Designing a minibinder for a LigA domain protein

The target is the extradiol ring-cleavage dioxygenase LigAB LigA subunit domain-containing protein from Nitrososphaerota, possibly just one domain of it.

Target sequence: MPLMYGYPEPKFYRLHKFALQLHKSRELREKFKEDPESVMNQFNLSDEEKELVKSQDPIKMFHAGISPYAIFYIVWEGYGLITRPVQEQMLYNRLKEKR

Starting binder sequence: SEEELKSKTTAELRLIAILAKMFMKHTARYLKRKFPKKKSARRAIKRIKKSIRKIEEALANGADNATLIALIVEAVRLLLEADQI

Modelled complex:
């Protein structure tokens, strides 16, 4: 509800909208994996937003003010980290290496 | 590893717990769709759902770092076990 009625538009509104669409659309996720820059341009992401998305760094994105749900949709679902073996990628390794 | 989690702030541990919860939700849906009648998958889904509820309760109640770390370790263990199905 924090984005609702009577509140200023949040920082990274376009990025959060982009993340939600990645979650909702398998077709968009496939296009994003194939050509991330094209899809980010389609959503008019700023250079700052693109840099955060391309970092794939959950801690960095979190400290910038990105919602944990959007982080998951971008990094795990968008970039496809969710499909890699748990041992190889997931919570321990990615989250451990945050800076 | 569990030791590296000890170096994280509470805010970072809350982020990690939320990400683990979302990963477990995704996994439970996958197991239900792909292996609806497989006994090991049903058991894994049950354990995953219980772990999700514990994380949600801990986040709502402002759990301390030790509690969050324990829940994250449990979540990763459950995800690793599910990966073998």

Every structure and every effect on binding described here is a computed prediction, not a measurement.

Candidate 1. The starting binder is the first parent, the design to beat. What happens when its helix 2 takes the swaps L15Y and I16V? Prediction: The candidate ranks far lower, and the parent stays. Binder Leu15 lies against the target's Ile59, Phe62 and Pro68, while Ile16 has no consistent partner. After the swaps, the binder cannot be placed reliably on the target. A bulky, polar-tipped tyrosine may fit poorly in that nonpolar patch, though the valine could also contribute.

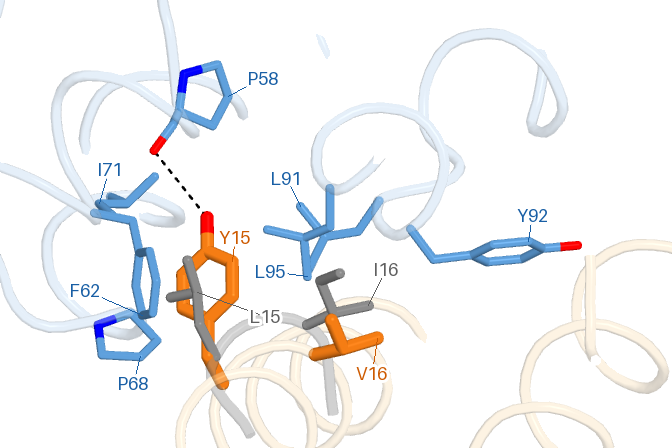
Binder swaps L15Y and I16V near target Phe62, Pro68 and Leu91, with old side chains in gray, new ones in orange and target residues in blue. Here and below, any dashes link polar atoms that lie close in one sampled model; the text goes by what most predictions agree on, which may be fewer bonds.

Candidate 2. How does the binder respond to two conservative swaps, I18M in helix 2 and L79I in helix 4? Prediction: It comes out far behind, so neither is kept. Met18 meets the target's Pro68 and Tyr69 just as isoleucine did, and Ile79 still touches target Val86. The contacts do not explain the drop.

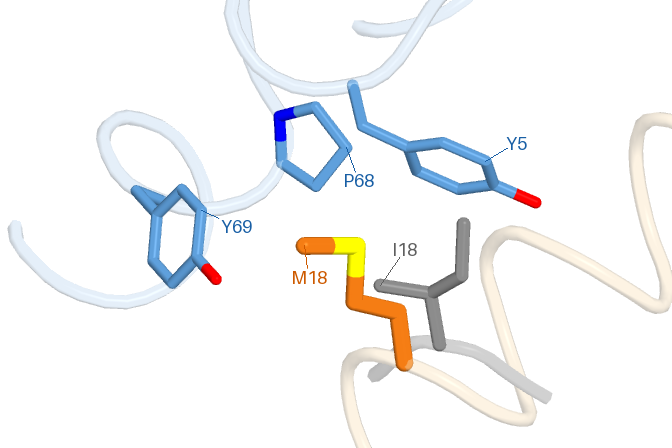
Binder swap I18M beside target Pro68 and Tyr69.

Candidate 3. What about K8F, in the loop before helix 2, together with D83E in helix 4? Prediction: This pair is expected to enhance affinity, and the candidate becomes the parent. Lys8 had no lasting contact, but Phe8 rests against the target's Tyr92 and Leu95, and binder Glu4 and Leu5 now reach Tyr92 too. Glu83 keeps the aspartate's contact with target Val86 and adds a hydrogen bond to its backbone, plausibly because it is one carbon longer. Either the new nonpolar contact or the hydrogen bond could account for the gain.

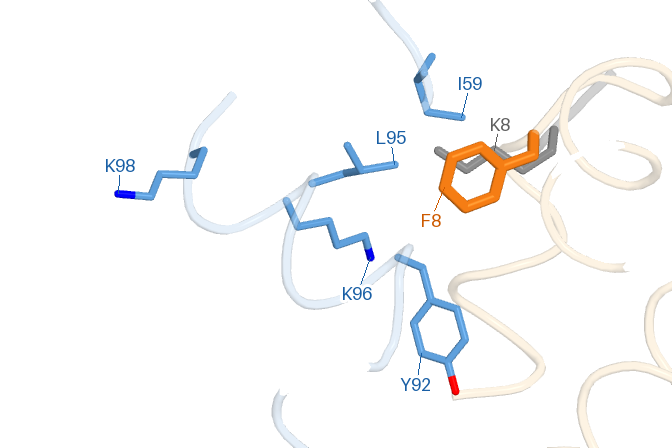
Binder swap K8F with target Tyr92, Leu95 and Lys96.

Candidate 4. Suppose two binder side chains are shortened, by E4D in helix 1 and L79V in helix 4. What follows? Prediction: The candidate ranks worse and is dropped. Glu4 touches the target's Tyr92 and Lys96 and forms a salt bridge with the lysine. Asp4 has the same charge but less reach, and holds neither partner. Val79 still meets target Val86, although valine, branched close to the backbone, suits a helix less well than leucine. Either swap may be responsible.

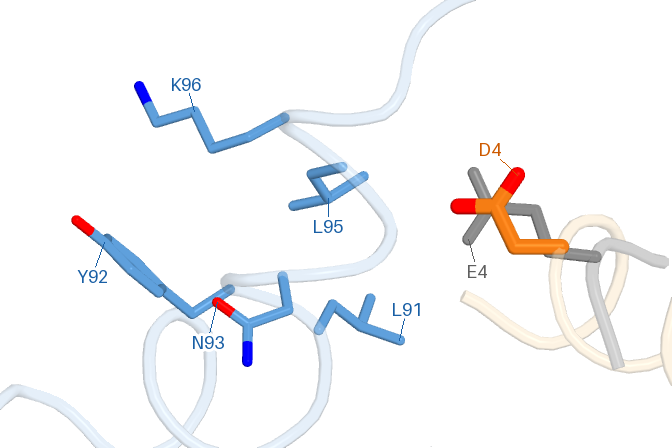
Binder swap E4D near target Tyr92 and Lys96.

Candidate 5. What do A11P and F23Y, both in the binder's helix 2, do to the interface? Prediction: The candidate ranks about level, and the parent stands. Pro11 touches target Phe62 as alanine did, and its place near the start of the helix may be why a proline is tolerated. Tyr23 retains the phenylalanine's contacts with the target's Ile82, Val86 and Gln89, and its hydroxyl allows a hydrogen bond to Gln89. The extra bond brings no net predicted gain in this pairing.

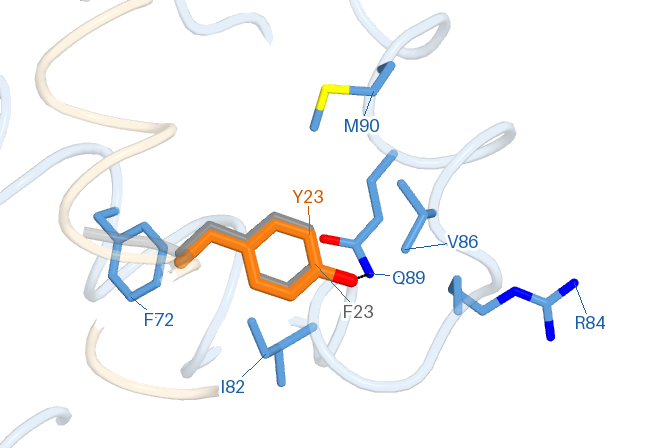
Binder swap F23Y among target Ile82, Val86 and Gln89.

Candidate 6. How does E12Y in helix 2 fare alongside E83D, which restores the starting residue in helix 4? Prediction: The swaps are predicted to diminish binding sharply, and both are discarded. Like the glutamate, Tyr12 touches the target's Ile59 and His63 and hydrogen-bonds to the histidine. Asp83, however, loses its hold on target Val86, backbone bond included. Binder Glu4 also leaves target Tyr92, and binder Ala11 leaves target Phe62. The shorter acid may fall short, or the larger ring may nudge helix 2 out of place.

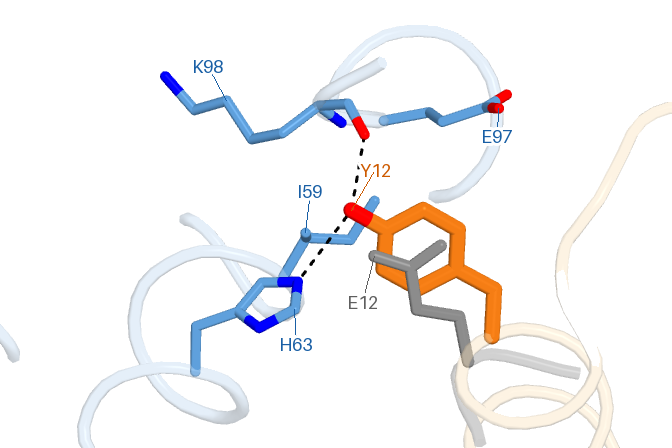
Binder swap E12Y beside target Ile59 and His63.

Candidate 7. Where do A11I and L19E, both in helix 2, leave the binder? Prediction: Far behind the parent, which is retained. Ile11 keeps the contact with target Phe62. Leu19 sat among the target's Phe72, Trp76 and Leu91, whereas Glu19 touches only Trp76. Binder Leu15 and Ile16 pick up target Leu91 and Tyr92 respectively, but binder Glu12 loses target His63 and binder Glu4 loses Tyr92. Putting a charge among nonpolar groups is a likely cost, and the bulkier residue at 11 may add to it.

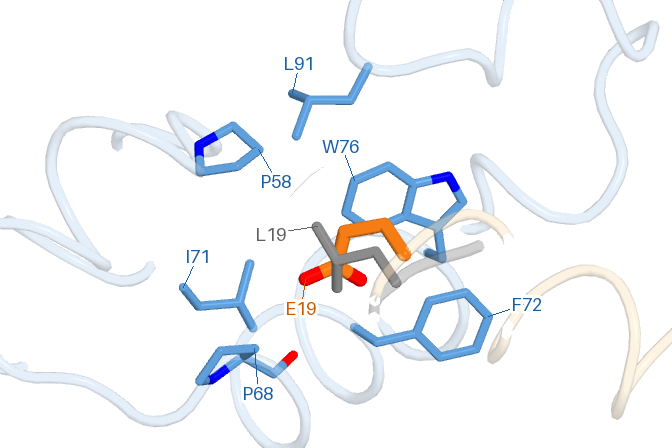
Binder swap L19E near target Phe72, Trp76 and Leu91.

Candidate 8. What if bulk is moved along helix 2, with L15A and I18W? Prediction: The candidate ranks much worse and goes no further. Of the leucine's target partners, Ala15 keeps Phe62 but gives up Ile59 and Pro68. Trp18 covers target Tyr69 as well as the Pro68 that isoleucine touched, yet binder Lys21 loses its hydrogen bond to Tyr69. Binder Glu12 also parts from target Ile59, and binder Glu4 from target Tyr92. A gap at 15 and crowding at 18 are both plausible causes.

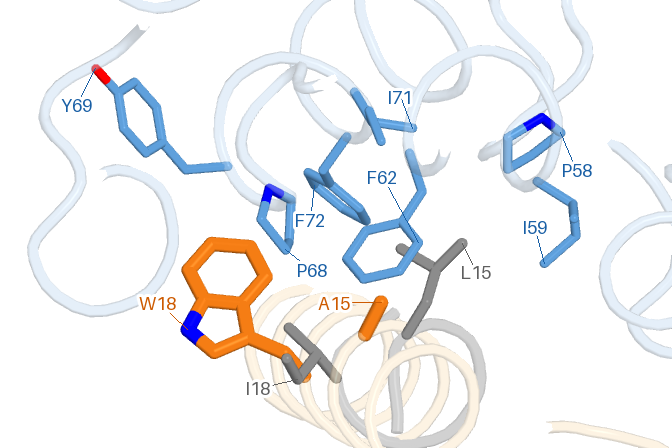
Binder swaps L15A and I18W with target Ile59, Phe62, Pro68 and Tyr69.

Candidate 9. What comes of E4N in helix 1 with L79M in helix 4? Prediction: The ranking hardly moves, so the parent remains. Neutral Asn4 still touches target Lys96, but without the salt bridge or the Tyr92 contact. Met79 takes over the leucine's contact with target Val86. The salt bridge therefore looks dispensable, which shifts some suspicion in candidate 4 toward the valine. Isoleucine and valine both branch at the beta carbon, while leucine and methionine do not, and position 79 may be sensitive to that difference.

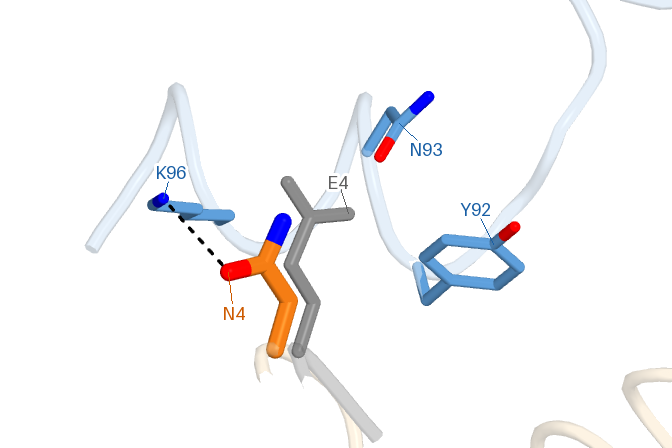
Binder swap E4N near target Tyr92 and Lys96.

Candidate 10. How do E12K in helix 2 and L80P in helix 4 play out? Prediction: The candidate ranks far lower and is set aside. In the parent, Glu12 touches the target's Ile59 and hydrogen-bonds to its His63, while Leu80 rests on target Val86. With the swaps, no dependable bound arrangement emerges. Lysine reverses the charge and cannot accept a hydrogen bond as glutamate can, and proline this far into a helix tends to break it. Either could be enough.

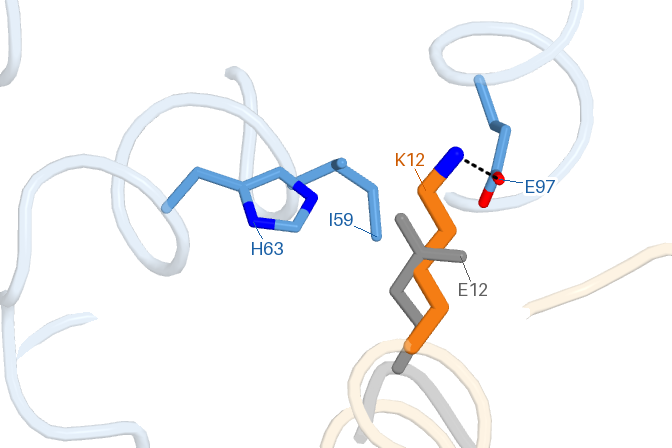
Binder swap E12K with target Ile59 and His63.

Candidate 11. What is the effect of S7K in helix 1 combined with F23M in helix 2? Prediction: The candidate comes out ahead and takes over as parent. Neither serine nor lysine at 7 holds on to the target. Phe23 lay against the target's Ile82, Val86 and Gln89, whereas Met23 keeps Gln89 and reaches Trp76 and Met90. Its flexible chain may settle where a rigid ring cannot, although an indirect contribution from Lys7 remains possible. The gain comes even though binder Glu4 loses target Tyr92 and Lys96, salt bridge included.

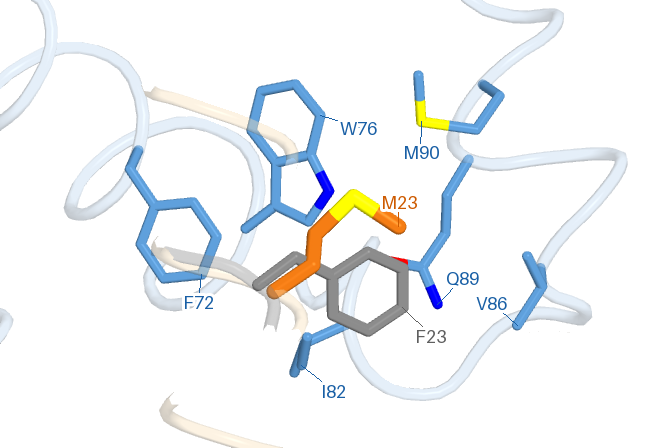
Binder swap F23M among target Trp76, Ile82, Val86, Gln89 and Met90.

Candidate 12. How does the new parent take L15F in helix 2 and E83I in helix 4? Prediction: A large reduction in affinity is expected, and neither swap survives. Phe15 keeps the target's Phe62 and Pro68, trading Ile59 for Pro58, Ile71 and Leu91. Binder Glu4 and Phe8 regain contacts around target Tyr92, Leu95 and Lys96. But binder Ala11 loses target Phe62, and binder Glu12 loses target His63, as if the ring displaces that end of the helix. Ile83, with no polar side-chain group, forfeits the hydrogen bond and the contact with target Val86. Here, touching more of the target at one position does not make a better design.

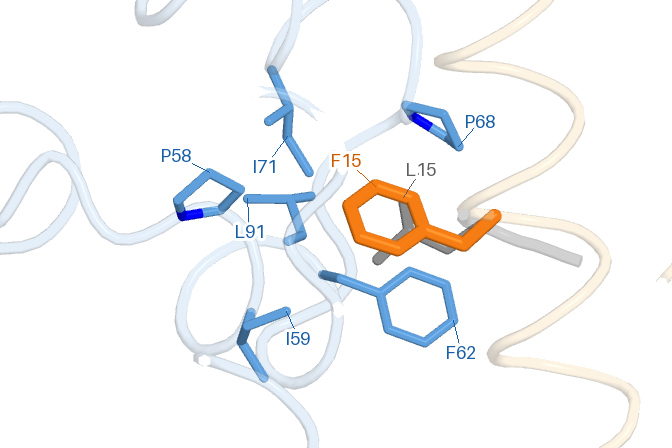
Binder swap L15F with target Pro58, Phe62, Pro68, Ile71 and Leu91.

Candidate 13. What changes with F8Y in the loop and L80I in helix 4? Prediction: Very little in the ranking, and the parent is kept. In this parent, Phe8 only grazes the target's Ile59 and Glu97, and Tyr8 merely brushes Ile59. Ile80 keeps target Val86 and adds Gln87. With so light a contact at 8, an added hydroxyl probably has little to gain or disturb.

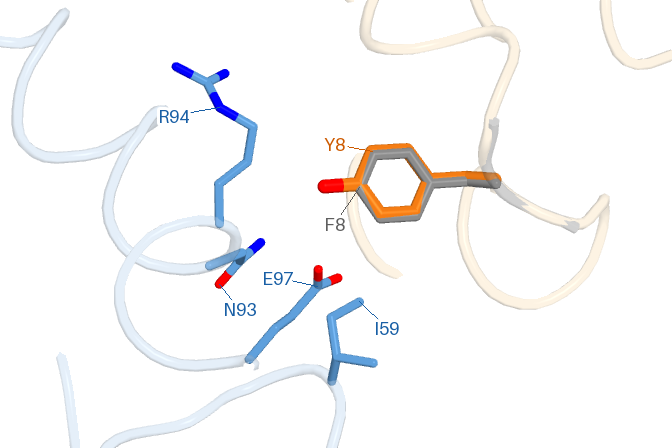
Binder swap F8Y near target Ile59 and Glu97.

Candidate 14. What results from L15N in helix 2 paired with E83M in helix 4? Prediction: The candidate falls far behind and is rejected. Leu15 fills the patch formed by the target's Ile59, Phe62 and Pro68, and Glu83 bonds to the backbone of target Val86. After the swaps, the binder's placement is too uncertain to read contacts from. Asparagine brings a polar amide to a nonpolar site, and methionine is a poor hydrogen-bond partner, so both footholds may suffer.

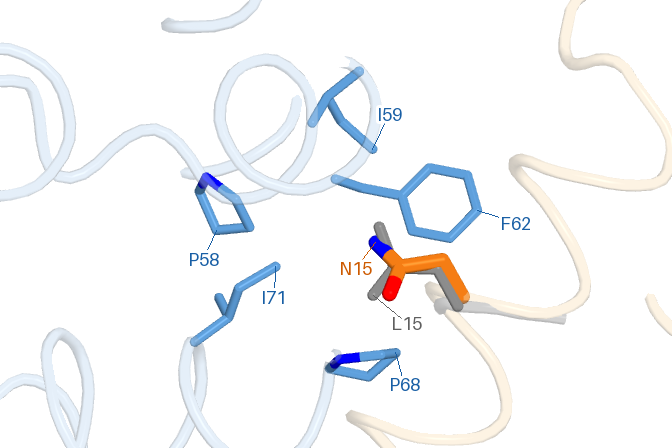
Binder swap L15N with target Ile59, Phe62 and Pro68.

Candidate 15. And if the loop swap F8Y is paired with L80Q in helix 4? Prediction: The candidate ranks on a par with the parent, which stays. Tyr8 skims the target's Ile59 and Asn93, where Phe8 skimmed Ile59 and Glu97. Gln80 touches target Val86 as leucine did. That a polar, helix-friendly residue serves here suggests that position 80 need not be strictly hydrophobic.

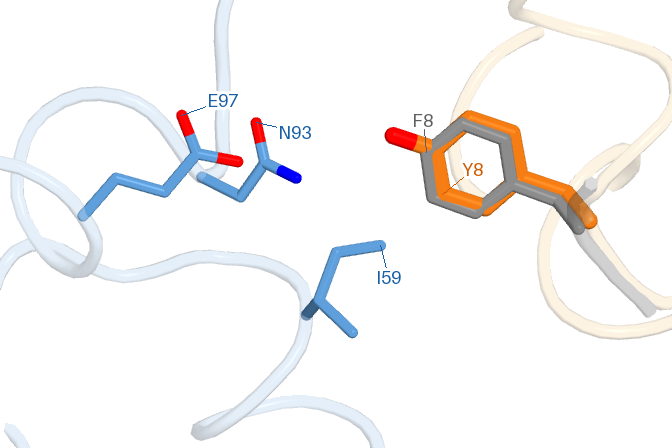
Binder swap F8Y near target Ile59, Asn93 and Glu97.

Candidate 16. What happens in helix 2 when A11I accompanies M23F, a return to the starting residue? Prediction: The candidate ranks lower, so Ala11 and Met23 remain. Ile11 still touches target Phe62. Phe23 goes back to the target's Ile82 and Val86, keeping Gln89 but leaving Trp76 and Met90, and binder Ile18 loses target Tyr69. This fits a preference for methionine at 23, but isoleucine at 11 also appeared in candidate 7 and may share the blame.

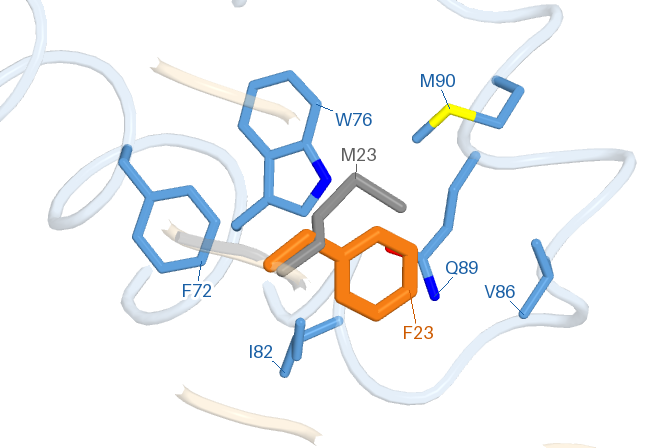
Binder swap M23F among target Trp76, Ile82, Val86, Gln89 and Met90.

Candidate 17. How does the binder fare with two glutamines, I18Q in helix 2 and L80Q in helix 4? Prediction: It roughly ties with the parent and does not replace it. Gln18 keeps target Pro68 but not Tyr69, and Gln80 stays against target Val86. Binder Met22 shifts from target Tyr73 to Pro68, while binder Glu4 and Phe8 pick up target Tyr92 and Leu95 respectively. L80Q also featured in the level result of candidate 15, so position 18 appears to tolerate a polar side chain too.

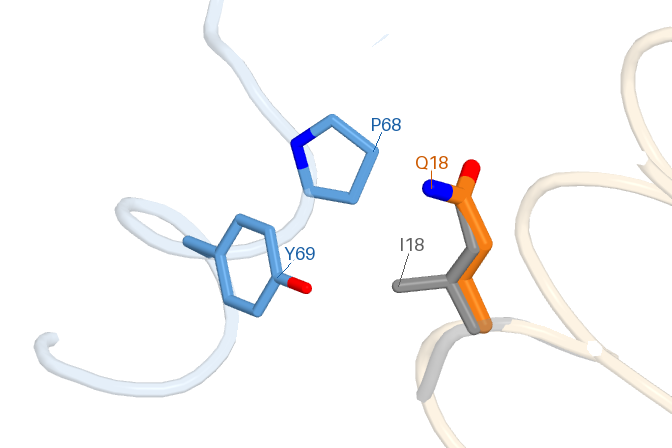
Binder swap I18Q beside target Pro68 and Tyr69.

Candidate 18. What follows when two acids are replaced, by E4Q in helix 1 and E83R in helix 4? Prediction: The rank is essentially unchanged, and the parent holds. Glu4 forms a salt bridge with target Arg94 in this parent, whereas Gln4 lies against target Tyr92. Arg83 still touches target Val86, but its hydrogen bonds go to the backbone of target Ile82 and Arg84 in place of Val86. Length and the ability to bond to that backbone seem to matter more than the sign of the charge.

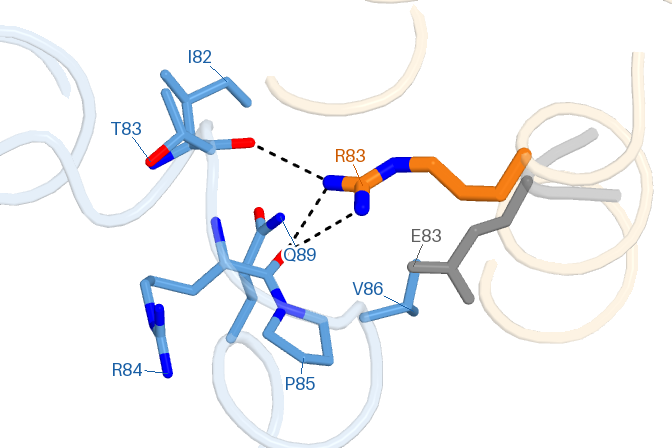
Binder swap E83R with target Ile82, Arg84 and Val86.

The best design overall is candidate 11, which carries S7K, K8F, F23M and D83E and ranks far higher than the starting binder, with a confidently predicted interface.

Final binder sequence: SEEELKKFTTAELRLIAILAKMMMKHTARYLKRKFPKKKSARRAIKRIKKSIRKIEEALANGADNATLIALIVEAVRLLLEAEQI

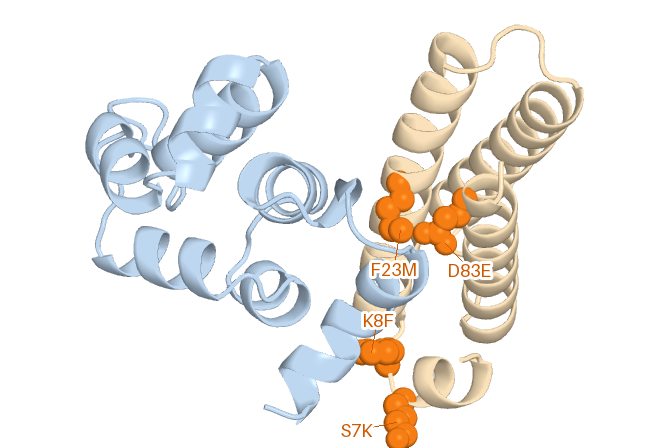
The whole final complex, with the target in pale blue, the binder in pale orange and the side chains that differ from the start as orange spheres.

What does this target want from a binder? Because the swaps came in pairs, the preference at any single position is an inference. The predictions favor a largely nonpolar face on helix 2: Ala11 against target Phe62, Leu15 against target Ile59, Phe62 and Pro68, Leu19 against target Phe72 and Trp76, and Met22 against target Tyr69, Phe72 and Tyr73. Leucine looks especially well matched at 15, since every candidate with a smaller, aromatic or polar residue there ranks far lower. At 23, flexible methionine is favored, reaching target Trp76, Gln89 and Met90. Around this face, binder Glu12 hydrogen-bonds to target His63, binder Ile18 and Lys21 engage target Tyr69, and binder His26 touches target Ile82.

On helix 4, binder Val76 meets target Met90, and binder Leu79, Leu80 and Glu83 gather around target Val86. The predictions favor leucine or methionine at 79 and a long, hydrogen-bonding side chain at 83, either glutamate or arginine. There is more freedom at binder position 4, whose salt bridge appears optional, at 8, where either phenylalanine or tyrosine serves, and at 18 and 80, which accept glutamine. On this evidence, the things to avoid are replacing Leu15 or Glu12, a charge at 19, isoleucine at 11, methionine or tryptophan at 18, beta branching at 79, proline at 80, and a short or nonpolar side chain at 83.